Minibinder designs against a DUF1934 domain-containing protein from Bacillota

The binder covers a patch of β-strands and adjoining loops on its target, a DUF1934 domain-containing protein from Bacillota. Hydrophobic side chains lie there among polar and charged ones, facing helices 2 and 3 of the 87-residue minibinder. All structures and binding effects described here are computed, not measured.

Target sequence: MKTKIQLIDKISNQVIYEGKALIESDLSKEKLVFQDEERTYVWKVFEKGLIIETISEANVHLTLRQDHSTQGHIRTDFGQIDLQCRTTLYKIDKNYVEVVYELLQGKDSQNFHFILYKMNEEELHEIH

Starting binder: MNMTIEEAKEAIEESKEAYKKIDKLIKSTNKEERKGFKPEVTATLKRLMSPLKEVINDEKFKDLRKEAEEINYKLLFHWVKLTYFDR

Computed backbone of the complex, before any changes:
Amino acid sequence: MKTKIQLIDKISNQVIYEGKALIESDLSKEKLVFQDEERTYVWKVFEKGLIIETISEANVHLTLRQDHSTQGHIRTDFGQIDLQCRTTLYKIDKNYVEVVYELLQGKDSQNFHFILYKMNEEELHEIH
Amino acid sequence: MNMTIEEAKEAIEESKEAYKKIDKLIKSTNKEERKGFKPEVTATLKRLMSPLKEVINDEKFKDLRKEAEEINYKLLFHWVKLTYFDR
């Protein structure tokens, strides 16, 4: 099924993706697949957590669970960097995913705040 | 396959020299300043890591493997910082 989504970077307050996404849903998760010219993004939305994958020259895999320290990695043709993920907010609703997290690698860190809206012209079913 | 042991040693030493300069540059700049040199430095890091991949994966170079892995990880760390963390 295809729907229109909007992905907002709340730190910069910019829309970083707007367009179609392929949605595959079952009782336990919703999988969103969308791509721009450089990357394919896969968001696996679970009740209690989110898996973000980015497929490009650097293949990113992040497991994000609110109030948990979780693992992530970036895999390239030149090796792998392991990441620690710390998620402070994960909130989902019918057409809405919000996540606030920090990625740590050694002494370096970066903060992220994303909101994803589903804006499908077709009728969307509520998932709670 | 056609890299000699001396060429492998040279690749490692070139990577170490380049790392010293790149590391100093990254540590003395902020995210906005790094945007100016990001394309050149990321290309350089990839160019350096390419021959190190052969050194790491071929049994011919097993005595150099640890040294190559160590410098490759340092280069990769900065490549990931510039391409993913600084975005």

Each design is made from, and compared with, the current lead, which is at first the starting binder. Residues belong to the binder unless marked as the target's.

1. What does L76→F do in helix 3? Predicted affinity decreases. Leucine rests against target T76, F78, G79 and I81, whereas phenylalanine trades target F78 for Q80. Both side chains are hydrophobic, so the likely problem is shape: the larger, flat ring may fit this strand and loop less well.

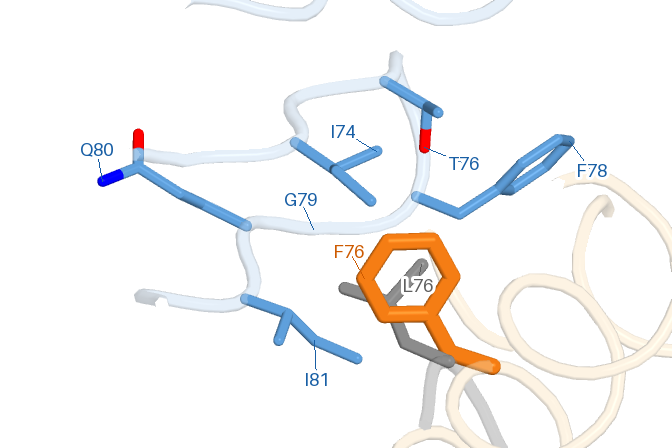
L76→F, with the old side chain in gray, the new one in orange, and target I74, T76, F78, G79, Q80 and I81 in blue. Here and below, any dashes link polar atoms that lie close in one sampled model; the text counts only contacts that most of the models share.

2. How does N72→D in helix 3 fare? It underperforms in silico. Asparagine hydrogen-bonds to the backbone of target F78, while aspartate makes no lasting contact, perhaps because it lacks the amide's hydrogen-bond donor. K53 and W79 gain packing against target F78, apparently without making up the loss.

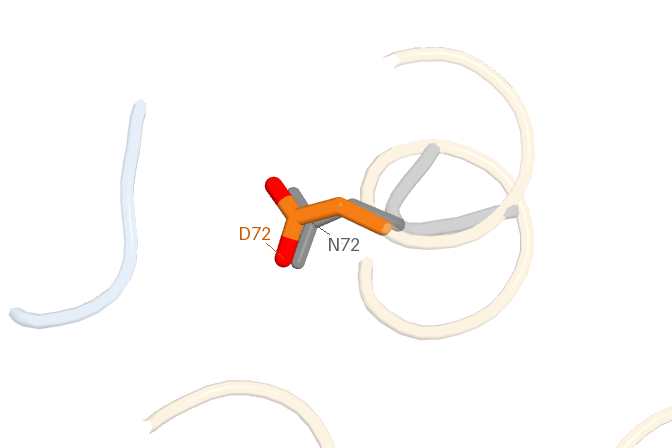
N72→D, with the old binder laid onto the new pose.

3. What follows from Y73→H in helix 3? Predicted affinity stays about level, and the lead keeps tyrosine. Tyrosine lies against target I81 and hydrogen-bonds to target Q105; histidine only grazes target Q80 and I81. The tyrosine's contacts therefore seem to add little.

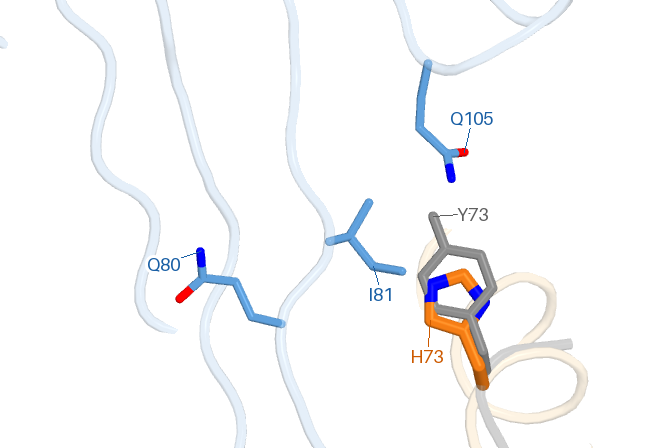
Y73→H beside target Q80, I81 and Q105.

4. What happens with L76→K? Predicted affinity decreases sharply. Leucine's packing against target T76, F78, G79 and I81 gives way to a complex that cannot be modelled reliably. Placing a charge in this largely nonpolar spot is probably costly, since lysine would have to shed its surrounding water.

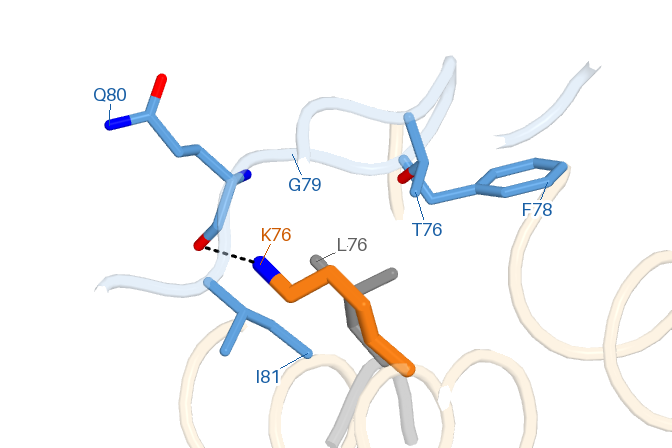
L76→K with target T76, F78, G79, Q80 and I81.

5. How does F85→Y in helix 3 compare? This design outperforms the start in silico and becomes the current lead. The ring keeps its contact with target Q110 and exchanges target L103 for F112. An aromatic neighbour may suit it better; the added hydroxyl shows no hydrogen bond to the target that would explain the gain.

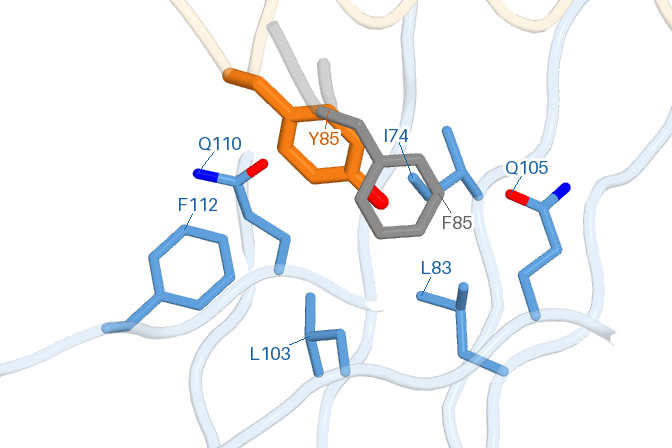
F85→Y among target I74, L83, L103, Q105, Q110 and F112.

6. What comes of pairing K46→N in helix 2 with R87→V at the binder's C-terminus? The pair underperforms badly in silico, and no dependable binding arrangement emerges. In the lead, K46 forms a salt bridge with target E57 and leans on target F78, while R87 sits near the like charge of target R39. Losing the salt bridge is a plausible cause, but neither mutation is tested alone.

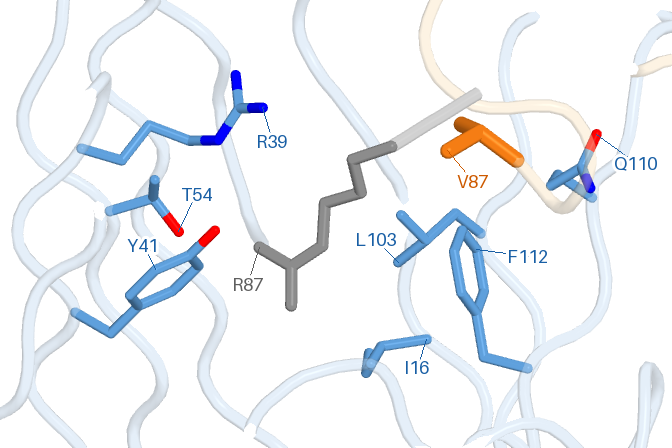
R87→V, laid onto the earlier design's pose, with target residues including I16, R39 and F112.

7. What is the effect of K38→R in helix 2? Predicted affinity is essentially unchanged, so lysine stays. It lies near the positive charge of target R39, whereas arginine has no persistent partner on the target. The mutation preserves the charge and adds no favorable contact, which may explain the tie.

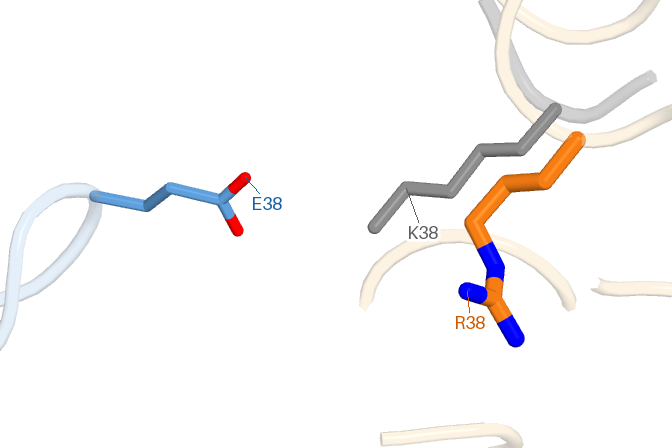
K38→R near target E38.

8. Where does L76→I leave the binder? It underperforms the current lead in silico. Isoleucine still meets target F78, G79 and I81 but loses target T76. Because it matches leucine in size and branches closer to the backbone, the result suggests that this site is sensitive to shape as well as hydrophobicity.

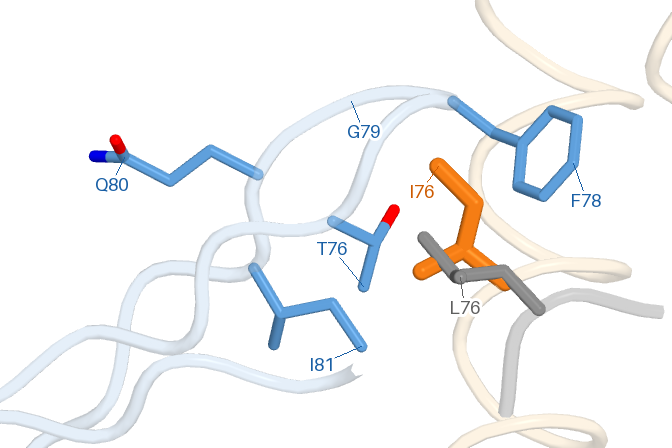
L76→I against target T76, F78, G79, Q80 and I81.

9. What does F77→K do in helix 3? Predicted affinity increases, and the mutation joins Y85 in the current lead. Phenylalanine lies against target Q105 and D108. Lysine keeps the former contact and turns the latter into a salt bridge, so a flexible, positive side chain appears better matched to this polar, acidic spot than a nonpolar ring.

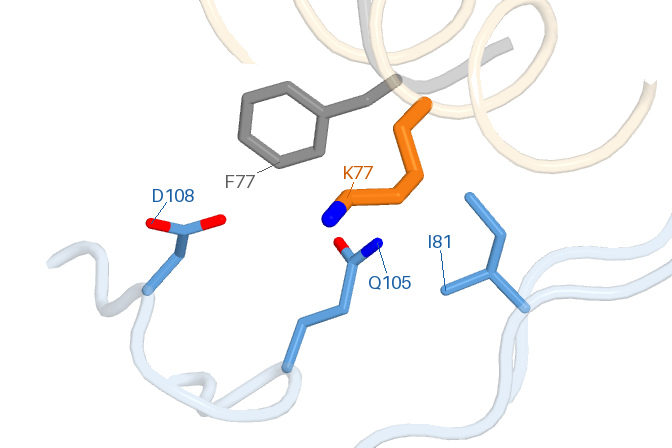
F77→K beside target I81, Q105 and D108.

10. How does R87→Y in the terminal loop turn out? It roughly ties with the lead in silico and is not kept. In the current lead, arginine forms a salt bridge with target D9; tyrosine instead settles against target I16 and R39. The interactions may be of similar value, or the chain's end may contribute little.

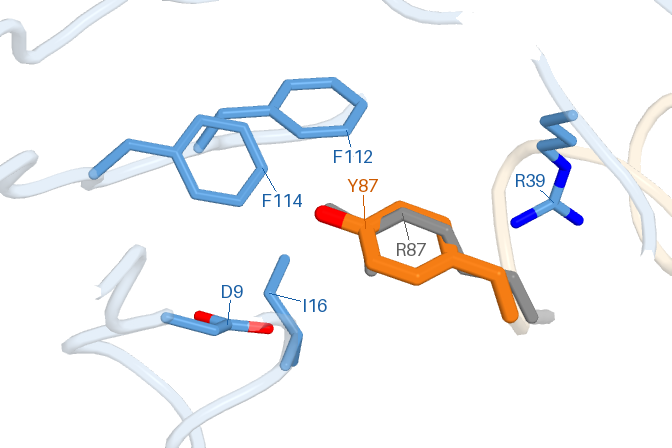
R87→Y with target D9, I16, R39, F112 and F114.

11. What about Y84→N in helix 3? The mutation decreases predicted affinity. Tyrosine covers target V60 and I74, both hydrophobic strand residues, whereas the small, polar asparagine hydrogen-bonds to target R39. Y85 also gains a backbone hydrogen bond to target Q110, but these polar contacts seem a poor exchange for the lost packing.

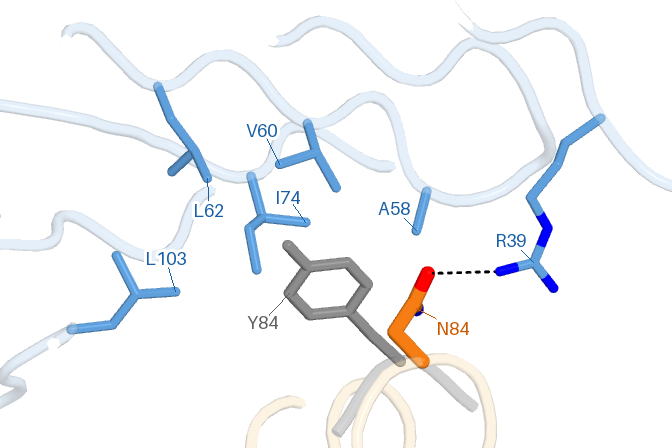
Y84→N among target R39, A58, V60, L62, I74 and L103.

12. What do L76→F and R87→S do together? Predicted affinity decreases by a wide margin. Phenylalanine again swaps target F78 for Q80, and serine gives up the salt bridge with target D9, merely brushing target R39. Elsewhere, K53 loses its hydrogen bond to the backbone of target D77, and K77 parts from target Q105 and D108. L76→F is unfavorable alone in design 1, but the lead has since changed, so the larger drop cannot simply be assigned to serine.

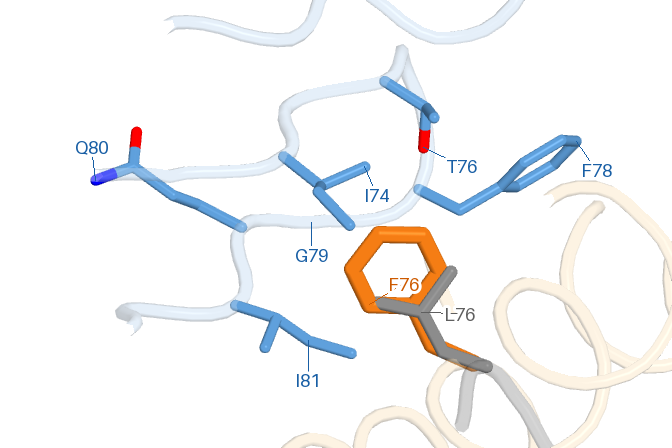
L76→F in the paired design, with target I74, T76, F78, G79, Q80 and I81.

13. How does the binder respond to N72→G? In silico, it underperforms severely. Glycine loses the hydrogen bond to the backbone of target F78 and scarcely reaches that residue. The binder shifts: L52, K53 and I56 now meet target F78 in place of K46 and L76, and K53 releases the backbone of target D77. Together with design 2, this suggests that the amide helps position the binder on the loop. Glycine may also loosen the helix.

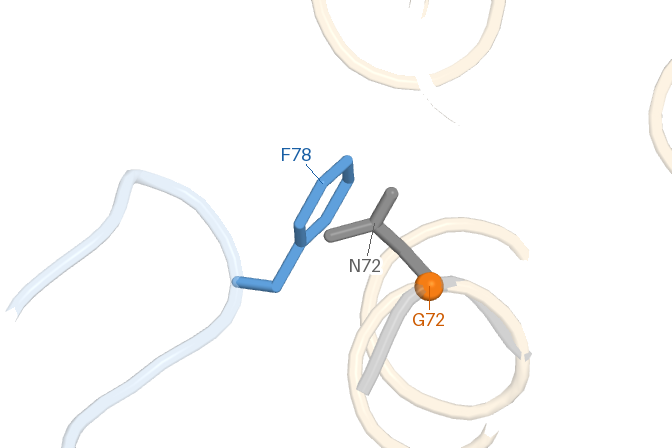
N72→G near target F78, with the old binder laid onto the new pose.

14. What results from Y84→R? Predicted affinity decreases. Packing against target V60 and I74 is replaced by a backbone hydrogen bond to target R39. Neighbouring Y85 also leaves target Q110 and F112 for target R39, S56 and E57. As with asparagine, giving up the hydrophobic contacts is the likely cost.

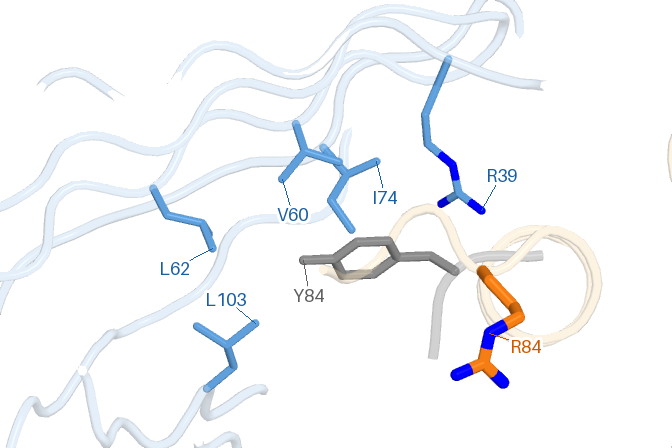
Y84→R with target R39, V60, L62, I74 and L103.

15. How does Y73→Q compare with the current lead? The two perform about equally in silico, and tyrosine remains. Glutamine exchanges packing against target I81 for a hydrogen bond to the backbone of target Q80, a residue that L76 now touches too. As with histidine, the position appears tolerant of a smaller polar side chain.

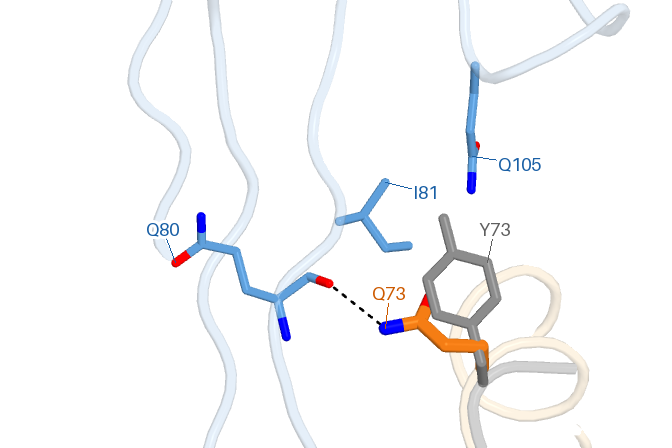
Y73→Q beside target Q80, I81 and Q105.

16. What happens with Y85→A? The design underperforms in silico. Alanine makes a backbone hydrogen bond to target Q110 but lacks the ring's packing against target Q110 and F112. A methyl group is probably too small to cover this stretch of strand.

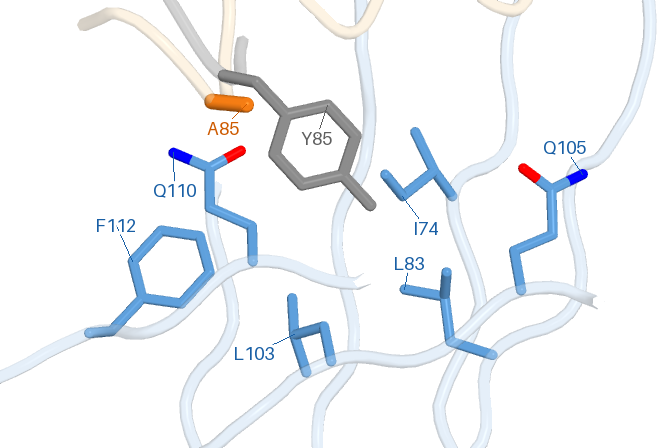
Y85→A among target I74, L83, L103, Q105, Q110 and F112.

17. What comes of K53→V in helix 2 with T83→V in helix 3? The pair outperforms the current lead in silico, and both mutations are carried forward. Position 53 trades a hydrogen bond to the backbone of target D77 for hydrophobic contact with target F78. Position 83 keeps its backbone hydrogen bond to target R39 while losing its hydroxyl. The new packing could explain the gain, but neither mutation is isolated.

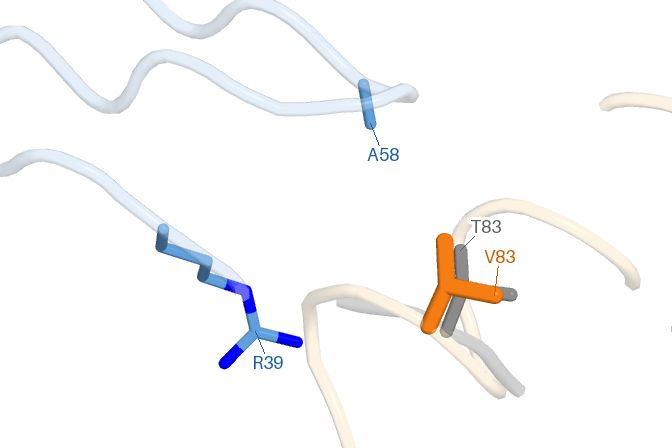
T83→V beside target R39 and A58.

18. How do K46→R and L76→V fare together? Predicted affinity decreases, and the lead stands. Arginine preserves the salt bridge with target E57 and the contact with target F78. The shorter valine keeps target F78 and I81 but loses target T76 and G79. Y73 also leaves target I81, W79 leaves target T76, and V83 loses its backbone hydrogen bond to target R39. An underfilled site at position 76 would fit the other results there, though arginine may contribute.

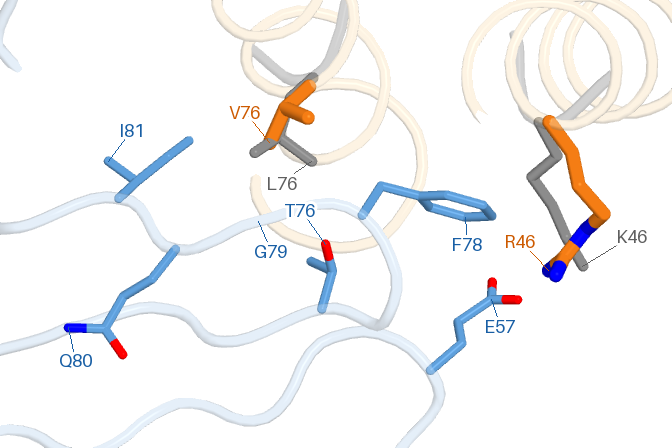
L76→V and K46→R with target E57, T76, F78, G79, Q80 and I81.

The best of the series is design 17, which carries K53→V, F77→K, T83→V and F85→Y. It far outperforms the start in silico, and its interface is predicted with confidence.

Final binder: MNMTIEEAKEAIEESKEAYKKIDKLIKSTNKEERKGFKPEVTATLKRLMSPLVEVINDEKFKDLRKEAEEINYKLLKHWVKLVYYDR

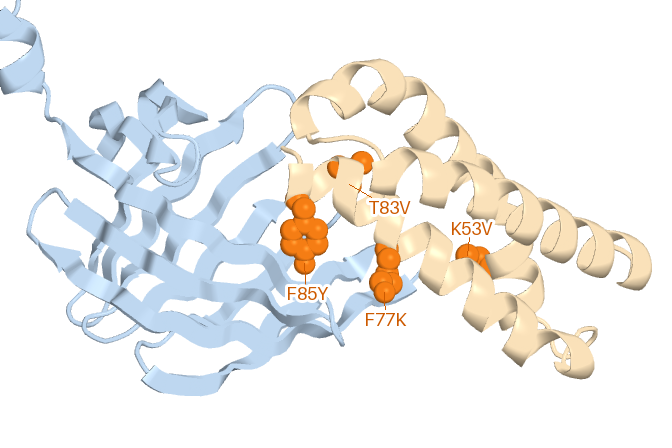
The final complex, with the target in pale blue, the binder in pale orange and side chains that differ from the start as orange spheres.

The predictions favor a binder that fits closely around target F78 and covers the neighbouring strands. Leucine is preferred at position 76, against target T76, F78, G79 and I81, and asparagine at 72, bonded to the loop's backbone. K46, M49 and V53 also surround target F78, with K46 pairing with target E57, although the valines at 53 and 83 are supported only as a pair. W79 meets target E57, A58 and T76, and V80 meets target I74 and I81, but neither is varied.

Along the strands, the predictions favor tyrosine at 84 over target V60 and I74, and tyrosine at 85 against target Q110 and F112. Lysine is preferred to phenylalanine at 77, beside target Q105, though its salt bridge with target D108 is absent from the final model. Positions 38, 73 and 87 tolerate the single mutations tried. The changes to avoid, by these predictions, are a charge or a different shape at 76, loss of the amide at 72, and loss of the aromatic ring at 84 or 85.